# Nanobody substitutions against a cyanobacterial rhodanese domain

The target is a rhodanese domain-containing protein from Cyanophyceae.

Target sequence: MTATTSLKPSVTNISPQDFHQLSNSPLLIDVRSQFEYVRGHAKGAINLSLPRILMAQNAYLRQLIVPKWFRDLPKDKPIAVICLTAHRSPIAANSLLKMGFTQVLNVTGGMSQWWQLDYPNVTGNKSE

Starting nanobody, numbered sequentially along the chain: EVQLVESGGGLVQPGGSLRLSCAASGFTFPEPYAIGWVRRAPGKGEELVARILPRFGLTSYADSVKGRFTISADISKNTAYLQMNSLRVEDTAVYYCARAEVKPNFSPDWFDYWGQGTLVTVSS

Here is the predicted structure of the unmutated complex.
Amino acid sequence: MTATTSLKPSVTNISPQDFHQLSNSPLLIDVRSQFEYVRGHAKGAINLSLPRILMAQNAYLRQLIVPKWFRDLPKDKPIAVICLTAHRSPIAANSLLKMGFTQVLNVTGGMSQWWQLDYPNVTGNKSE
Amino acid sequence: EVQLVESGGGLVQPGGSLRLSCAASGFTFPEPYAIGWVRRAPGKGEELVARILPRFGLTSYADSVKGRFTISADISKNTAYLQMNSLRVEDTAVYYCARAEVKPNFSPDWFDYWGQGTLVTVSS
């Protein structure tokens, strides 16, 4: 019997605790609005809102709406997504899969849990 | 029938190196499981020293071993490794390989399958 190795890419959930403990963090994308992001976000997170990610599935809109750093990401790069309470981030994660990304994580509990755990927080339109 | 088989333990002097192996069967590393190395030393409880999510290449380490230990996985061999460098007497323990399902919406993972353990002794 041949071993089953036919893997379909799928979203993997990761807790904020497990994410925070990683020695080699994946790219963290905050999929909330820019307004939410500037009022406070996880240290290291870059903002790309869910509506922009959804529009990025269309190749024409991608060139207009989505920044070059996102368009140029390798499809095998690990990417984690976070929102406020993990309602928007699963949708964003599935959109990333549809675009061909193969290593997608969803941070469960969202920024709400991040803040409860008192993990590093940054304000303004800067990742650090 | 998930099985994890450790190897590579032994006796080594302080400052030495060992590489532990954990051969997995009954599941494959592209599946979204975590593999951890847990050690149990005399008079101490269990300590998770290193963990890897093999699909993603993402790792974490206990503070006690950071910079000295490296966890890795070879998907083609379905095997995880723990490279232990700069070993100290306090690293003496039985080292277990263990698997955890990465759980949604929760607290830290706990391990559902364990290997038999391999003894590492660090002494002069």

All structures and changes in binding described here are predictions, not measurements.

## Round 1: E31Y and V102M

E31Y with V102M on the target: a probable wash in predicted binding. In the binder's CDR1, Glu31 grazes target Leu7, while Tyr31 makes no lasting contact. In CDR3, Met102 rests against target Thr12 as Val102 does, so the longer side chain seems to add little. The starting nanobody remains the working design.

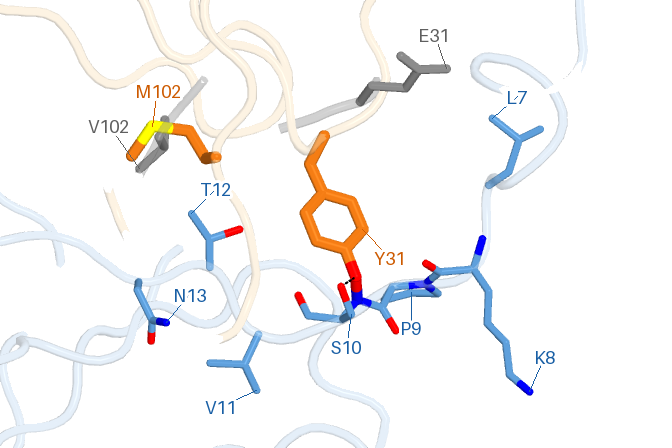
E31Y and V102M near target Leu7 and Thr12, with old side chains in gray, new ones in orange and target residues in blue. In every panel, a dashed line is a polar contact in that particular model; the text follows the consensus of the predictions, so the two can differ.

## Round 2: F56E and P108Y

Summary for F56E with P108Y: a predicted setback. Binder Phe56, in CDR2, lies against target Thr12, Gln103 and Leu105, whereas Pro108 in CDR3 has no steady partner. The variant cannot be placed confidently on the target and is dropped. Putting a carboxylate against a partly nonpolar patch is the likelier cause, though the two substitutions are not separated.

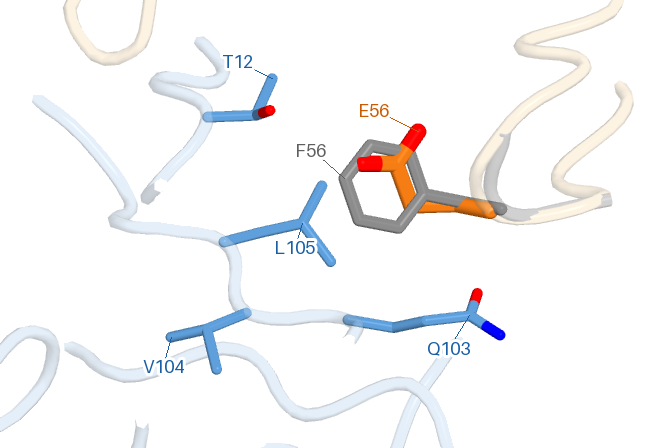
F56E, overlaid on the working design's pose, with target Thr12, Gln103 and Leu105.

## Round 3: E31Y and N105Y

The E31Y/N105Y variant's predicted affinity sinks below that of the working design. Binder Glu31 and Asn105 only brush target Leu7 and Thr108, respectively, and the variant has no reliable pose from which to read new contacts. Because E31Y is tolerated alongside V102M, suspicion falls on the bulky Tyr105 in CDR3. Neither substitution is kept.

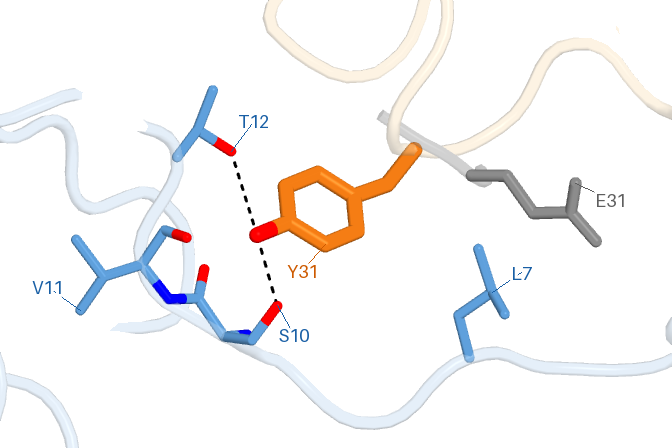
E31Y with target Leu7, Ser10, Val11 and Thr12.

## Round 4: G57L

G57L on the target: a predicted impairment. The backbone of binder Gly57, in CDR2, hydrogen-bonds to target Asn24, and with leucine the binding geometry becomes uncertain. Glycine can adopt backbone angles that are costly for other residues, and this loop may depend on them. Gly57 stays.

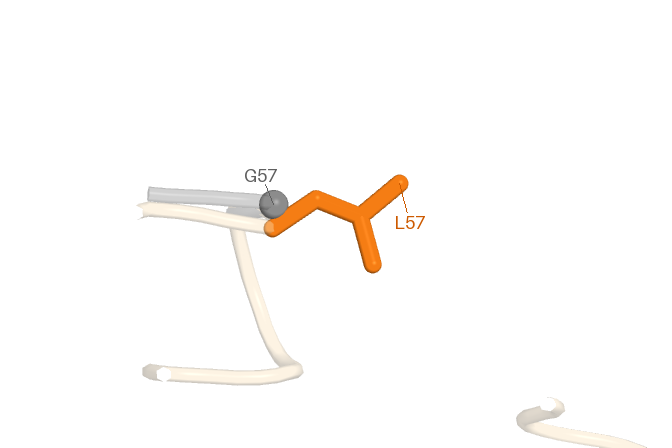
G57L, overlaid on the working design's pose, with no target residue close enough to draw.

## Round 5: R55T and N105I

Summary for R55T with N105I: a setback in computed binding. Binder Arg55, in CDR2, donates a hydrogen bond to the backbone of target Thr102, while binder Asn105 skims target Thr108. No convincing complex emerges for the variant, which is set aside. Threonine is probably too short to replace arginine's bond, but a branched isoleucine could also disturb CDR3.

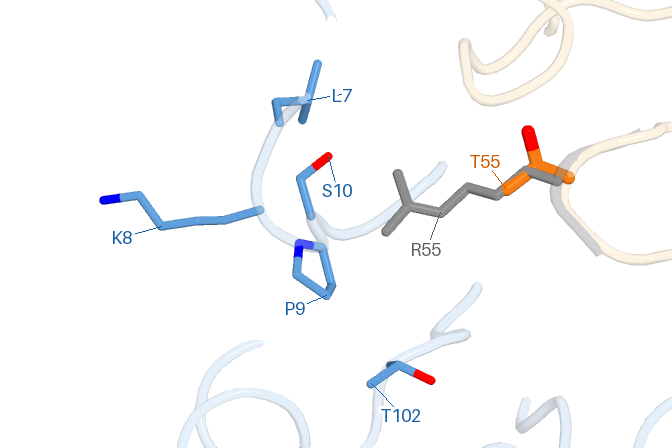
R55T with target Leu7, Pro9, Ser10 and Thr102.

## Round 6: E101P and K103G

The E101P/K103G variant's modelled affinity stays about level with that of the working design. Position 101 in the binder's CDR3 has no stable target contact as either glutamate or proline, and Gly103 grazes target Asn13 as Lys103 does. Neither charged side chain appears essential, and the working design is unchanged.

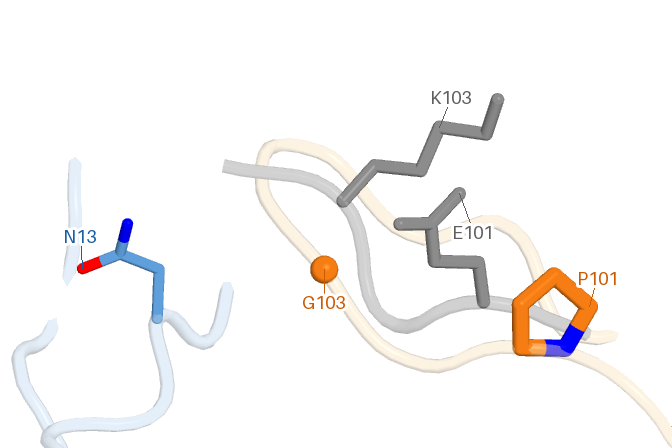
E101P and K103G with target Asn13.

## Round 7: F56Y and G57H

F56Y with G57H on the target: a predicted impairment. These substitutions alter the binder ring that covers target Thr12, Gln103 and Leu105 and the glycine bonded to target Asn24. The variant's placement is unreliable, and it is not kept. Given round 4, losing glycine could be explanation enough, which leaves the effect of the tyrosine hydroxyl unknown.

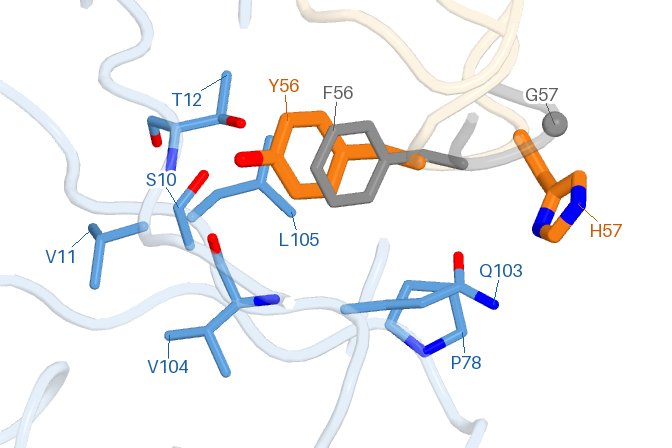
F56Y and G57H, overlaid on the working design's pose, with target Thr12, Pro78, Gln103 and Leu105.

## Round 8: F56L and T59S

Summary for F56L with T59S: a modelled setback. Binder Thr59, in CDR2, hydrogen-bonds to target Ser23 and Asn24 through both backbone and side chain. Serine keeps the hydroxyl but lacks the methyl group that may orient it, while leucine lacks the flat face that binder Phe56 offers the target's strands. With no dependable pose for the variant, either loss could be responsible, and both original residues stay.

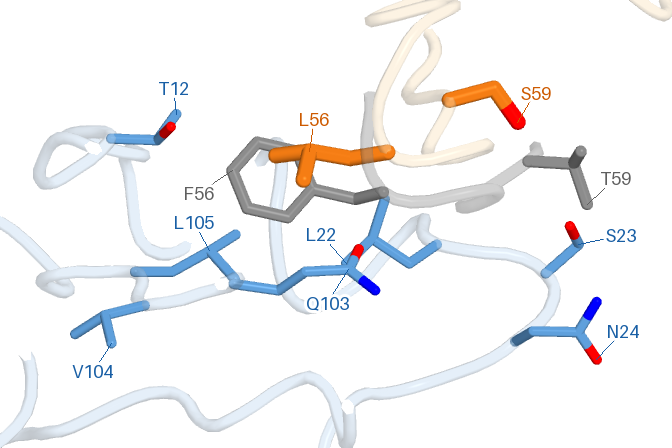
F56L and T59S with target Thr12, Ser23, Asn24, Gln103 and Leu105.

## Round 9: R51L and P108G

The R51L/P108G variant's affinity is expected to fall below that of the working design. Binder Arg51, in CDR2, forms a salt bridge with target Asp18, which leucine cannot make. The variant finds no clear docking position and is dropped. Losing the charge pair is a plausible cause, although replacing binder Pro108, which has no steady contact, with glycine might also loosen CDR3.

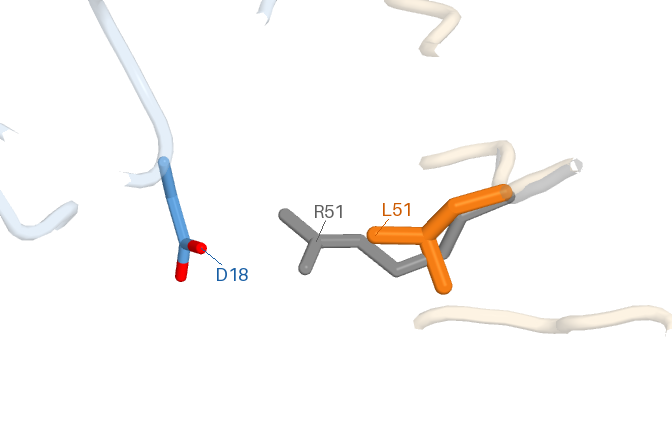
R51L, overlaid on the working design's pose, with target Asp18.

## Round 10: P30R and A34Y

P30R with A34Y on the target: a large predicted improvement. Both positions lie in the binder's CDR1. Pro30 rests on target Leu7, which Arg30 only brushes, while Tyr34 makes a hydrogen bond to target Asp18 where Ala34 has no steady contact. Elsewhere, binder Arg51 gains a hydrogen bond to target Gln21, and binder Val102 now reaches target Ile14.

The contacts point to Tyr34, whose long, rigid side chain brings a hydroxyl to the carboxylate, but neither substitution is tested alone. The pair is carried forward as the new working design.

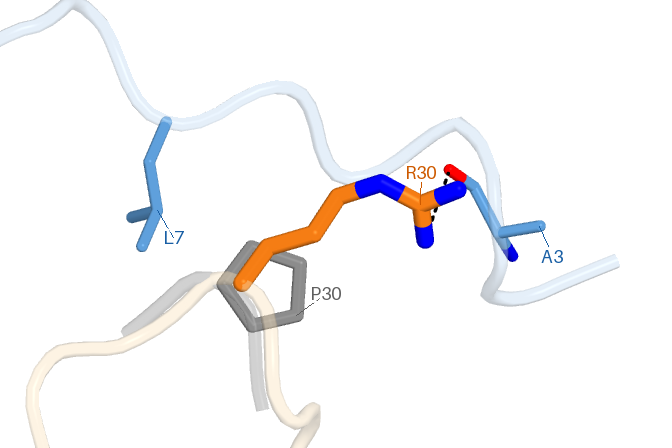
P30R with target Ala3 and Leu7.

## Round 11: N105G

Summary for N105G: a predicted setback. Binder position 105 now skims target Ser15, whether it holds asparagine or glycine, and the losses appear elsewhere in CDR3. Val102 leaves target Ile14, Pro104 loses its backbone hydrogen bond to target Thr108, and Phe106 leaves target Gln17. Asn105 may therefore shape the loop for its neighbours, which would also fit the variants carrying tyrosine or isoleucine here. It is retained.

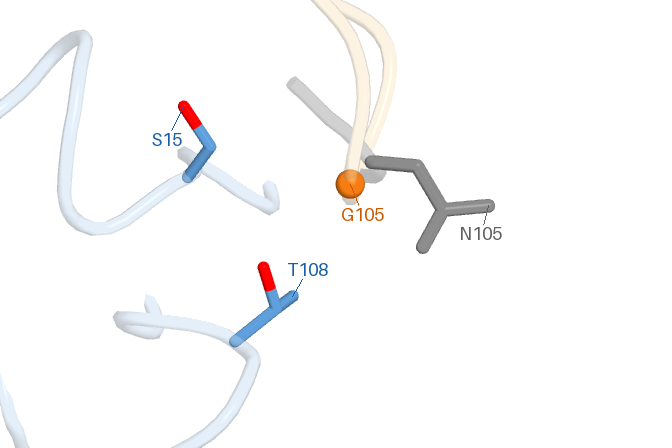
N105G with target Ser15 and Thr108.

## Round 12: L58D

The L58D variant's predicted affinity sinks far below that of the working design. Binder Leu58, in CDR2, nestles among target Leu22, Asn24, Pro26 and Leu105, and the aspartate variant yields no trustworthy pose. A short, charged side chain would fill this largely hydrophobic site poorly and be costly to strip of water. Leu58 stays.

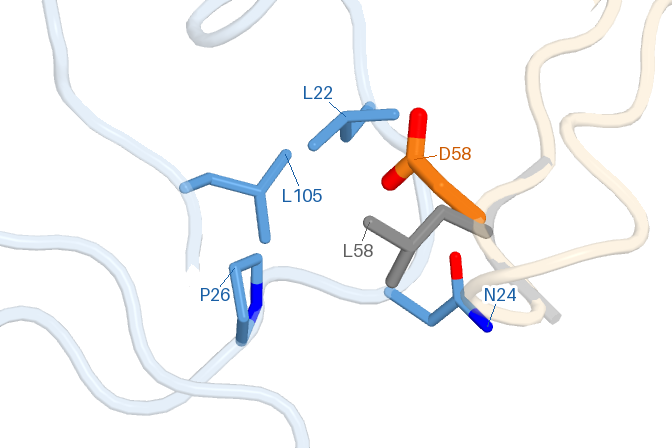
L58D, overlaid on the working design's pose, with target Leu22, Asn24, Pro26 and Leu105.

## Round 13: W110G

W110G on the target: a predicted improvement. Neither Trp110 nor Gly110, in the binder's CDR3, touches the target consistently, so the contacts do not explain the gain. An effect on loop shape is possible but speculative. Gly110 joins the working design.

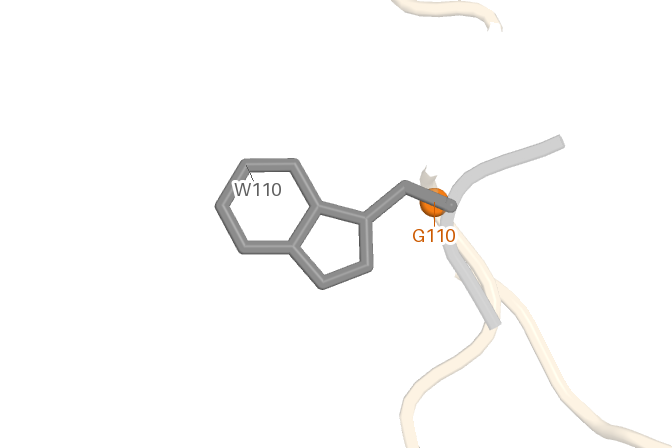
W110G, with no target residue close enough to draw.

## Round 14: L58K

Summary for L58K: a large setback in predicted binding. In place of binder Leu58's packing against target Leu22, Asn24, Pro26 and Leu105, lysine gives no well-defined complex, and it is rejected. Since charges of both signs fare so badly, the site most likely needs a nonpolar side chain.

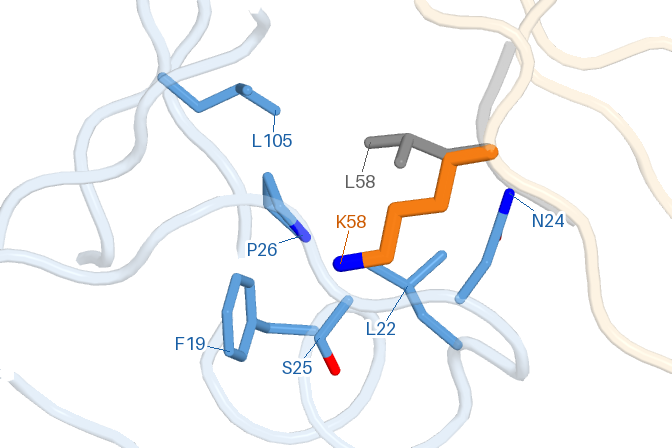
L58K, overlaid on the working design's pose, with target Phe19, Leu22, Asn24, Pro26 and Leu105.

## Round 15: P104S

The P104S variant's computed affinity drops below that of the working design. In the binder's CDR3, Ser104 keeps the backbone hydrogen bond that Pro104 makes to target Thr108, so no lost contact accounts for the result. Proline's ring may help hold the loop in its bound shape. Pro104 is kept.

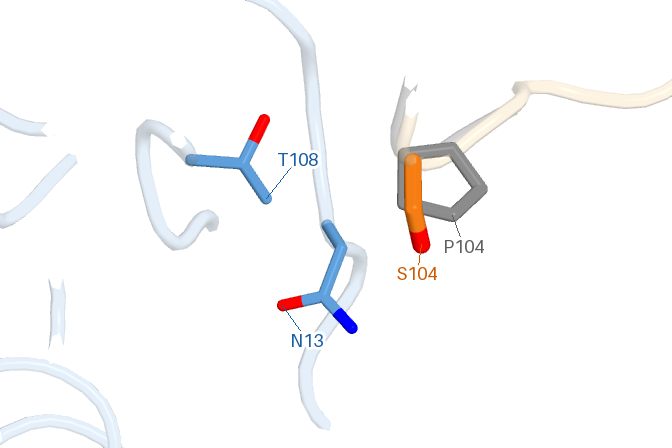
P104S with target Asn13 and Thr108.

## The design with P30R, A34Y and W110G

The best design of the series is the one from round 13: EVQLVESGGGLVQPGGSLRLSCAASGFTFREPYYIGWVRRAPGKGEELVARILPRFGLTSYADSVKGRFTISADISKNTAYLQMNSLRVEDTAVYYCARAEVKPNFSPDGFDYWGQGTLVTVSS

It ranks far above the start in predicted binding, and its interface is modelled with moderate confidence.

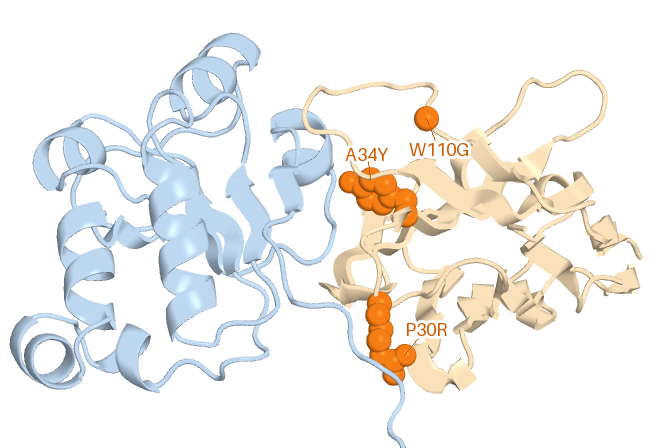
The final complex, with the target in pale blue, the binder in pale orange and the P30R, A34Y and W110G side chains as orange spheres.

## What this target wants from a binder

The predictions favor an interface centred on the binder's CDR2. The clearest preference is for nonpolar Leu58 against target Leu22, Pro26 and Leu105, along with Gly57 beside target Asn24. Paired substitutions also support an aromatic Phe56 over target Thr12, Gln103 and Leu105, a hydrogen-bonding Thr59 at target Ser23 and Asn24, and a long donor, Arg55, reaching the backbone of target Ser10 and Thr102.

Target Asp18 appears best served by a positive charge from binder Arg51 and a hydroxyl from binder Tyr34, the latter tested only alongside Arg30. In the binder's CDR3, the predictions favor nonpolar contacts from Val102 and Phe106, with Pro104 and Asn105 probably setting the loop's shape, and glycine over tryptophan at position 110.

Above all, they argue against a charge at binder position 58. They also disfavor bulk at position 57 and the replacement of Pro104 or Asn105, however little that asparagine touches the target.